Scientist: The site on this AfsR/SARP family transcriptional regulator mixes greasy helical surface with charged side chains and tryptophan-bearing loops. How does a minibinder cover the nonpolar parts while accommodating the charges?

The target sequence is MEEDGRLRITLLDGFEAVRGKVVVAIPGARLRSLTVRLALAGGRPVQQHVLADAIWAGDPPAGRAHALQALVSRLRRVLGSAGSVEQTAGGYRLGIDPADVDALRFERRAAAGRQCLRAGDPLGAAALLGDATALWGAWPGAEPAVS

The starting binder is SAKERREYLRSEFKKIAEQAEKAVKKAKEEREKKKKSKKKGKKDDNEDFIKQFEVALDMLESLRKMRMQLLLEELAEDDDDDDDDDDDDDDDDD

The two are predicted to dock like this:
Amino acid sequence: MEEDGRLRITLLDGFEAVRGKVVVAIPGARLRSLTVRLALAGGRPVQQHVLADAIWAGDPPAGRAHALQALVSRLRRVLGSAGSVEQTAGGYRLGIDPADVDALRFERRAAAGRQCLRAGDPLGAAALLGDATALWGAWPGAEPAVS
Amino acid sequence: SAKERREYLRSEFKKIAEQAEKAVKKAKEEREKKKKSKKKGKKDDNEDFIKQFEVALDMLESLRKMRMQLLLEELAEDDDDDDDDDDDDDDDDD
Repeated sequence: MEEDGRLRITLLDGFEAVRGKVVVAIPGARLRSLTVRLALAGGRPVQQHVLADAIWAGDPPAGRAHALQALVSRLRRVLGSAGSVEQTAGGYRLGIDPADVDALRFERRAAAGRQCLRAGDPLGAAALLGDATALWGAWPGAEPAVS
Repeated sequence: SAKERREYLRSEFKKIAEQAEKAVKKAKEEREKKKKSKKKGKKDDNEDFIKQFEVALDMLESLRKMRMQLLLEELAEDDDDDDDDDDDDDDDDD
């Protein structure tokens, strides 16, 4: 209904998009690739040619701009009210907070740990390292591979 | 295969994560030693600890980058043939 949650995207232990507690299904390898690229940009614009190169690496369609526009239209439909994809002057951006992308959150935690280390606070650095590594679903090896 | 690469990366991450866990444990032990030893003669042991943490952070960041690259490669190589028909229903991106 109204604000049942912001869009969150997990990348570290597999790709998943969720709104609140509900999985947002993003079908198709190219649509997922578009989503991952926009999410890794943390809400910043990504140029059209960068997106197209990433999605169709080595096998571009004849009309790259049109093909990308079709993918963006599809992504908007899939996300619905859970998220937005905005056209910018030379590309697109996903309406997402970088704190809601686990890989970017991991990067921020690691950077904070380095700052603690430089400030002479190794126990604070260790705590932030633990926080950063907890973002990975298999950390700390709690799920052994099933043989 | 994508599955084998994913499992390999997960295994490497677990190794680095265990090293990070050991570093956390050592940092806790060093704090206890500092409380017991009022005489702070040298800083070499603190410098070694700091270097070990910086190495662990660099390795974890490298693994994050490798995981992201692997994810993007898996998505590009995924041929589950789920190409939706082009949605010509309009160009909302205009």

Colleague: It begins with its second helix lying along the site and its first helix contributing at the side. All structures and binding effects here are computed, not measured. Each variant is built on the template, meaning the best design so far.

Scientist: How do phenylalanines in place of the binder's Leu57 and Leu72 alter recognition?

Colleague: Predicted recognition improves greatly. In the second helix, Phe57 keeps leucine's contacts with target Ala110 and Arg114 and adds Gly113 and Leu129. Phe72 extends from target Arg37 to Val36 and Leu40. The rings probably fill nonpolar space better, though the pose shifts and neither earns separate credit. Both enter the template.

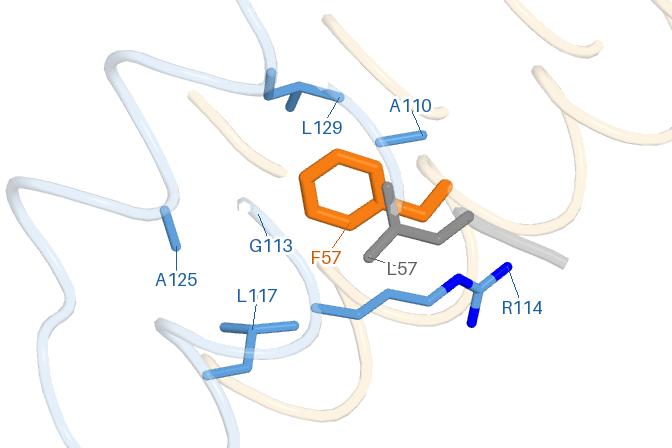
Phenylalanine (new, orange) in place of Leu57 (old, gray), with target residues including Ala110, Gly113, Arg114 and Leu129 in blue. In every panel, a dashed line is a polar contact in that particular model; the description keeps to bonds found in a majority of the models.

Scientist: Glycine in place of Val24: good idea or bad?

Colleague: Bad, with a steep predicted drop. This first-helix valine rests against target Leu129, whereas glycine only grazes Ala126 in a shifted pose. Glycine probably costs both packing and helix stability.

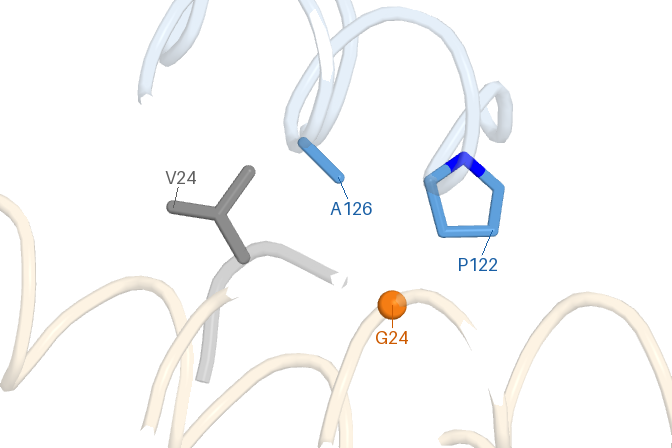
Glycine in place of Val24 near target Pro122 and Ala126, with the old binder overlaid on the new pose.

Scientist: Does asparagine in place of Asp82 gain binding?

Colleague: No, predicted binding is neutral. Neither residue makes a lasting target contact from the binder's acidic tail, so this charge seems dispensable.

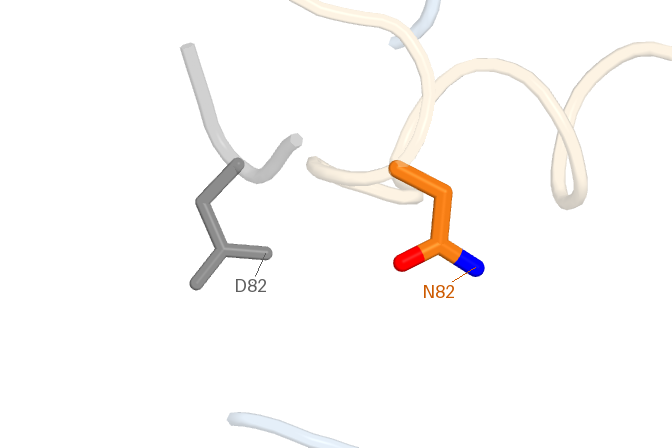
Asparagine in place of Asp82, with the old binder overlaid on the new pose and no target residue close enough to show.

Scientist: What is expected from tyrosine in place of Glu54, with threonine in place of Phe57?

Colleague: Binding is likely much impaired. Tyr54 lies against target Arg114 and Leu117, which glutamate only brushed, but Thr57 barely reaches Arg114 and Leu129. Binder Val24 also loses that leucine. The new packing apparently cannot replace the missing ring.

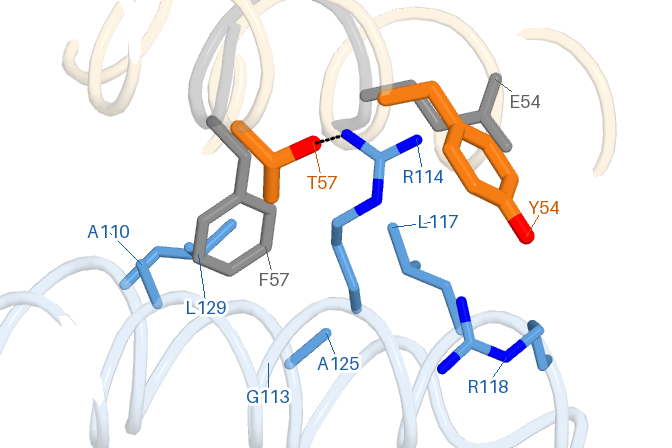
Threonine in place of Phe57 and tyrosine in place of Glu54, near target Arg114, Leu117 and Leu129.

Scientist: How do tyrosine in place of Phe49 and histidine in place of Phe57 affect recognition?

Colleague: It worsens sharply in the prediction. Tyr49 stays on target Pro122 and adds a backbone hydrogen bond. His57 hydrogen-bonds to target Arg114 and the Ala110 backbone, but gives up Gly113 and Leu129. Polar bonds may be poor compensation for nonpolar burial here.

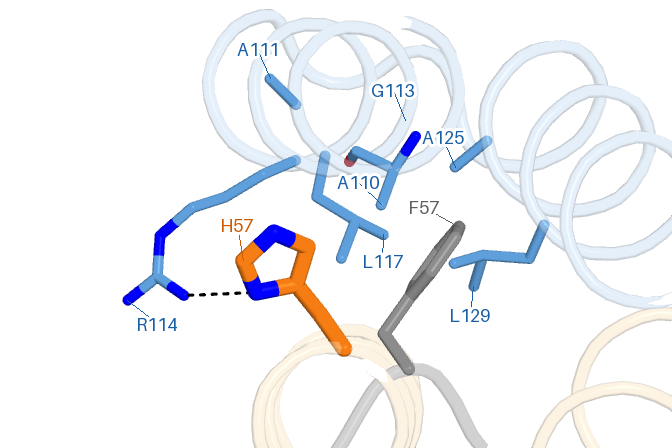
Histidine in place of Phe57, near target Ala110, Gly113, Arg114 and Leu129.

Scientist: Is leucine in place of Asp88 a good idea?

Colleague: Neither good nor bad, as modelled binding holds steady. The tail aspartate has no stable partner, and leucine merely skims target Ala67 and Ala70, presumably burying little.

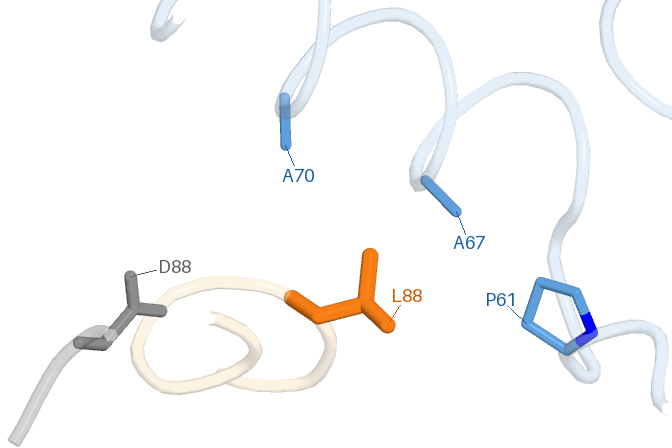
Leucine in place of Asp88 near target Pro61, Ala67 and Ala70, with the old binder overlaid on the new pose.

Scientist: Would glutamine in place of Glu54, with isoleucine in place of Leu71, count as a gain?

Colleague: No, the prediction is about level. Position 54 stays marginal, brushing target Leu117, while Ile71 meets target Leu11 and Phe15 just as leucine does. The template stands.

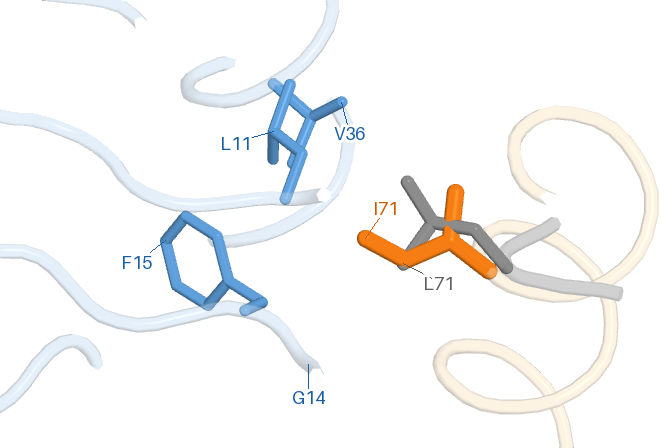
Isoleucine in place of Leu71, near target Leu11, Phe15 and Val36.

Scientist: What should we expect from arginine in place of Asp58 and phenylalanine in place of Leu71?

Colleague: Likely weaker binding. Asp58 forms a salt bridge with target Arg114, while arginine brings a like charge and finds no partner. Phe71 keeps target Phe15 but trades Leu11 for Val36, which binder Leu75 loses. Either edit could be responsible.

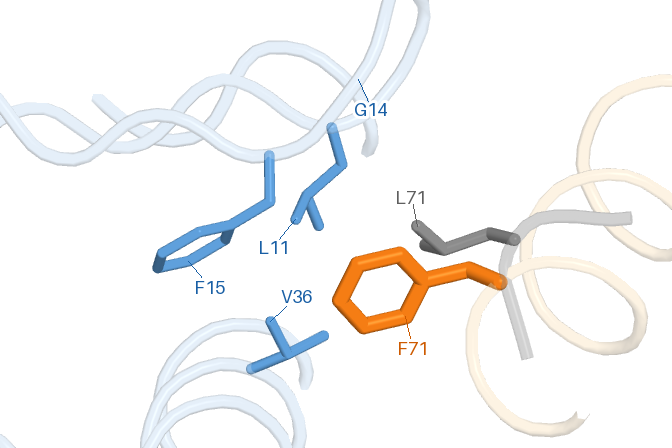
Phenylalanine in place of Leu71, near target Leu11, Phe15 and Val36.

Scientist: What happens to recognition with alanine in place of Val24 and serine in place of Asp78?

Colleague: Predicted recognition worsens. Ala24 still touches target Leu129, though with less side chain, and Ser78 drops the tail's salt bridge to target Arg32. A cost from shrinking position 24 would fit the glycine result, but the pair cannot be separated.

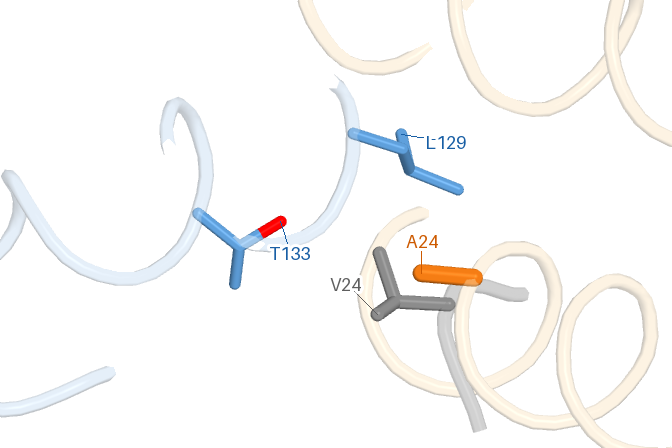
Alanine in place of Val24, near target Leu129 and Thr133.

Scientist: Lysine in place of Glu54, plus isoleucine in place of Phe57: good or bad?

Colleague: Bad, since predicted binding falls. Lys54 loses glutamate's faint contacts. Ile57 retains target Ala110, Arg114 and Leu129 but misses Gly113. A flat ring may cover the exposed surface at that glycine better than a branched chain does.

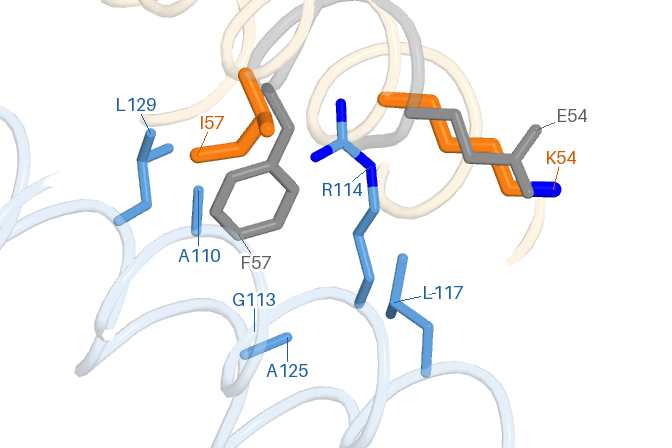
Isoleucine in place of Phe57 and lysine in place of Glu54, near target Gly113, Arg114 and Leu129.

Scientist: Do aspartate in place of Glu21 and tyrosine in place of Leu63 gain binding?

Colleague: No, the modelled loss is large. Position 21 keeps target Trp139, and position 63 keeps Trp136 and Trp139, so their own contacts don't explain it. Binder Phe13 and Arg67 both lose their packing on Trp136, however, suggesting that tyrosine crowds this loop.

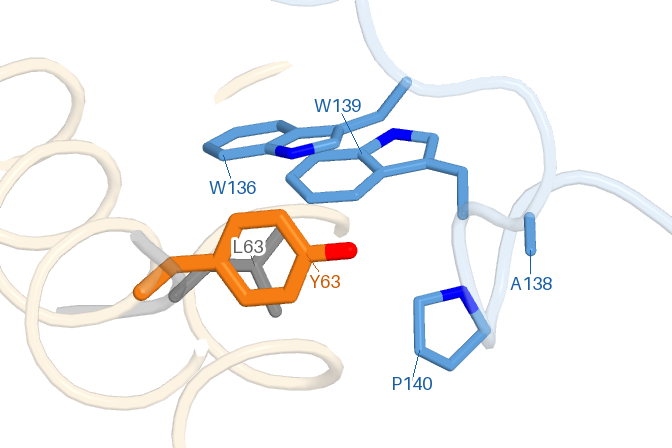
Tyrosine in place of Leu63, near target Trp136, Ala138, Trp139 and Pro140.

Scientist: What is the outlook for aspartate in place of Arg67 and glutamate in place of Asp79?

Colleague: Binding is likely far weaker. Arg67 hydrogen-bonds to the backbone of target Leu11 and Leu12. Aspartate, short and unable to donate such bonds, retains only a contact with target Trp136, and the pose shifts. Position 79 merely loses a glancing touch on target Ala29, so I suspect the missing arginine.

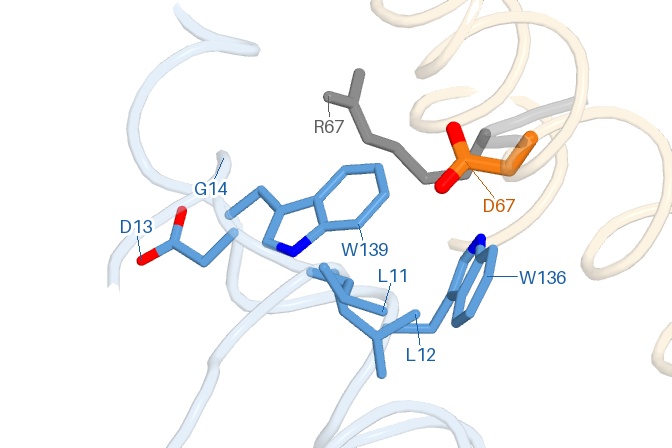
Aspartate in place of Arg67, near target Leu11, Leu12, Asp13 and Trp136.

Scientist: How do glutamine in place of Glu21 and methionine in place of Asp79 change recognition?

Colleague: Predicted recognition is essentially unchanged. Gln21 leaves target Trp139 to brush Pro140 and Ala142, and Met79 grazes target Ala29 as aspartate does. Binder Asp78 also loses its salt bridge, so these edge contacts seem expendable.

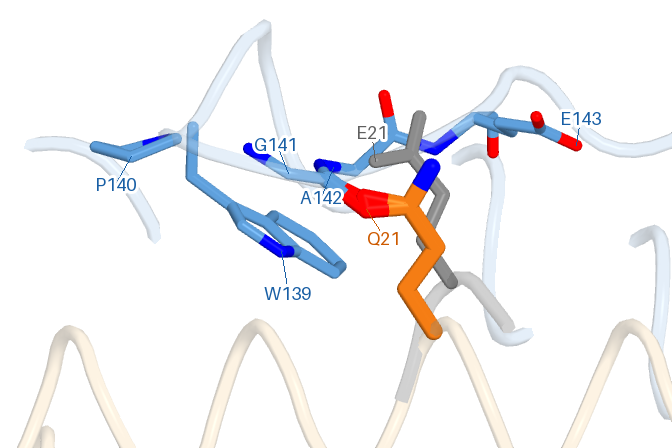
Glutamine in place of Glu21, near target Trp139, Pro140 and Ala142.

Scientist: Is tyrosine in place of Arg64 a good idea or a bad one?

Colleague: Good, as predicted affinity rises. This second-helix arginine lies against target Phe106 and pairs with Glu107. Tyrosine keeps both, exchanging the salt bridge for a hydrogen bond, and adds target Leu12, Ala103 and Trp136. It seems to suit a nonpolar hollow with an acidic rim. Tyr64 joins the template.

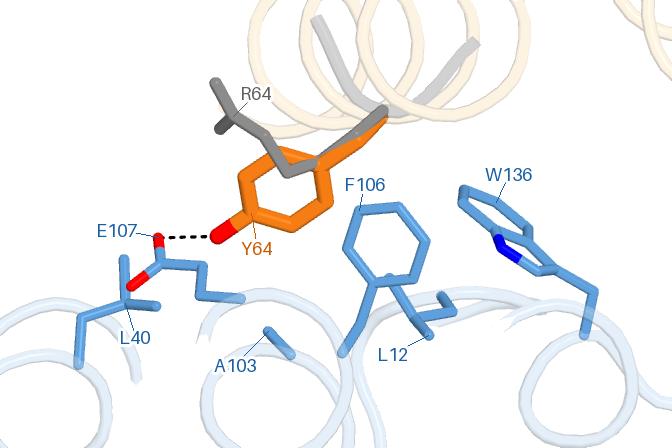
Tyrosine in place of Arg64, near target Leu12, Ala103, Phe106, Glu107 and Trp136.

Scientist: Should methionine in place of Lys34, with lysine in place of Phe57, be considered a gain?

Colleague: No, it is predicted to lose binding. Met34 gives the first helix new contacts with target Pro122 and Leu123. But Lys57 keeps only target Arg114 from the ring's broad footprint, setting like charges together, and binder Asp58 loses its bridge to that arginine. Those losses probably dominate.

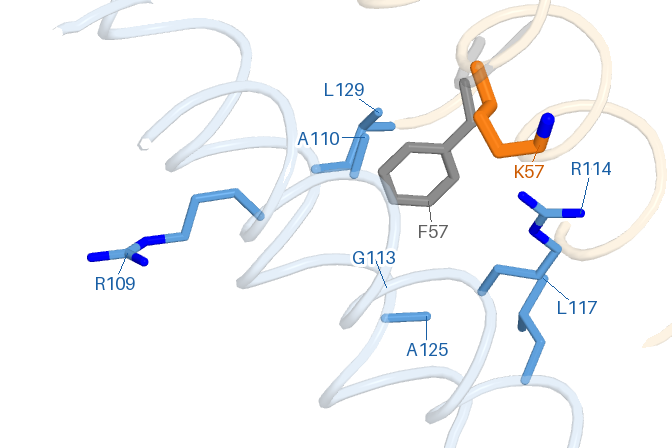
Lysine in place of Phe57, near target Ala110, Arg114, Leu117 and Leu129.

Scientist: What is expected from phenylalanine in place of Ala17 and leucine in place of Phe53?

Colleague: Binding is likely improved. Ala17 only skims the target loop around Trp139, whereas Phe17 packs against Ala138 and Trp139. Leu53 keeps target Leu117 and Ala126, trading Ala125 and Leu129 for Pro122. Fuller coverage of the loop may help, though neither edit is isolated. Both carry forward.

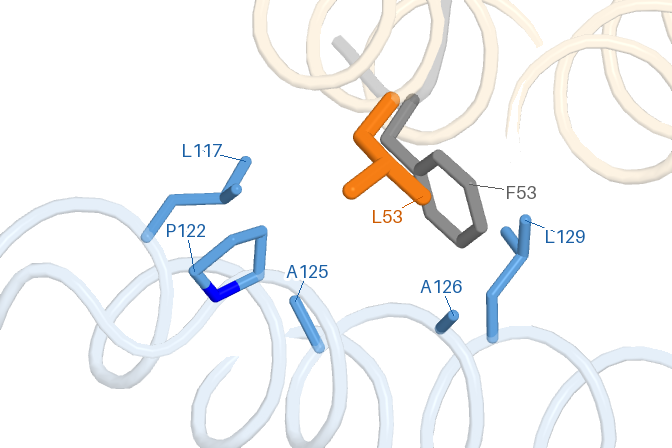
Leucine in place of Phe53, near target Leu117, Pro122, Ala125, Ala126 and Leu129.

Scientist: Which design comes out best overall?

Colleague: That one, carrying Phe17, Leu53, Phe57, Tyr64 and Phe72. It is predicted to bind far better than the start, with a confidently modelled interface.

Its sequence is SAKERREYLRSEFKKIFEQAEKAVKKAKEEREKKKKSKKKGKKDDNEDFIKQLEVAFDMLESLYKMRMQLLFEELAEDDDDDDDDDDDDDDDDD

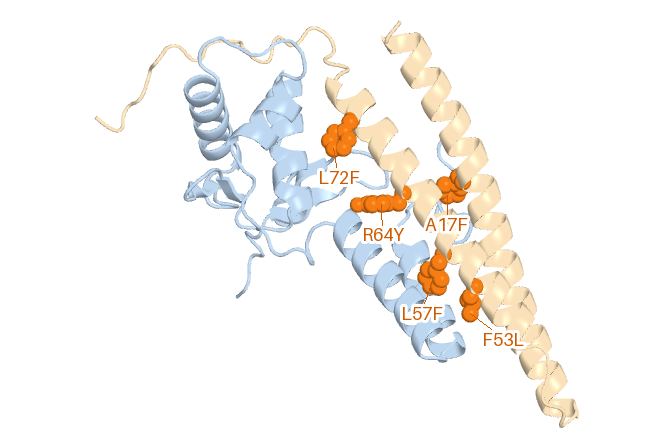
The final complex, with the target pale blue, the binder pale orange and side chains that differ from the start as orange spheres.

Scientist: So what does this target want from a binder?

Colleague: The predictions favor broad nonpolar coverage with a few well-placed polar groups. On the binder's second helix, that means phenylalanine at 57 over target Gly113 and Leu129, tyrosine at 64 between target Phe106, Trp136 and Glu107, and arginine at 67 for the target's Leu11 and Leu12 backbone. Phe72, Leu53, Leu63 and an acidic residue at 58 facing target Arg114 also fit, though their evidence comes from paired edits. On the first helix, they favor valine at 24 against target Leu129 and, tentatively, phenylalanine at 17 against target Trp139.

They argue against shrinking position 24, smaller or polar residues at 57, extra bulk at 63, an acid at 67 and positive charges beside target Arg114. Edits confined to the acidic tail make little predicted difference.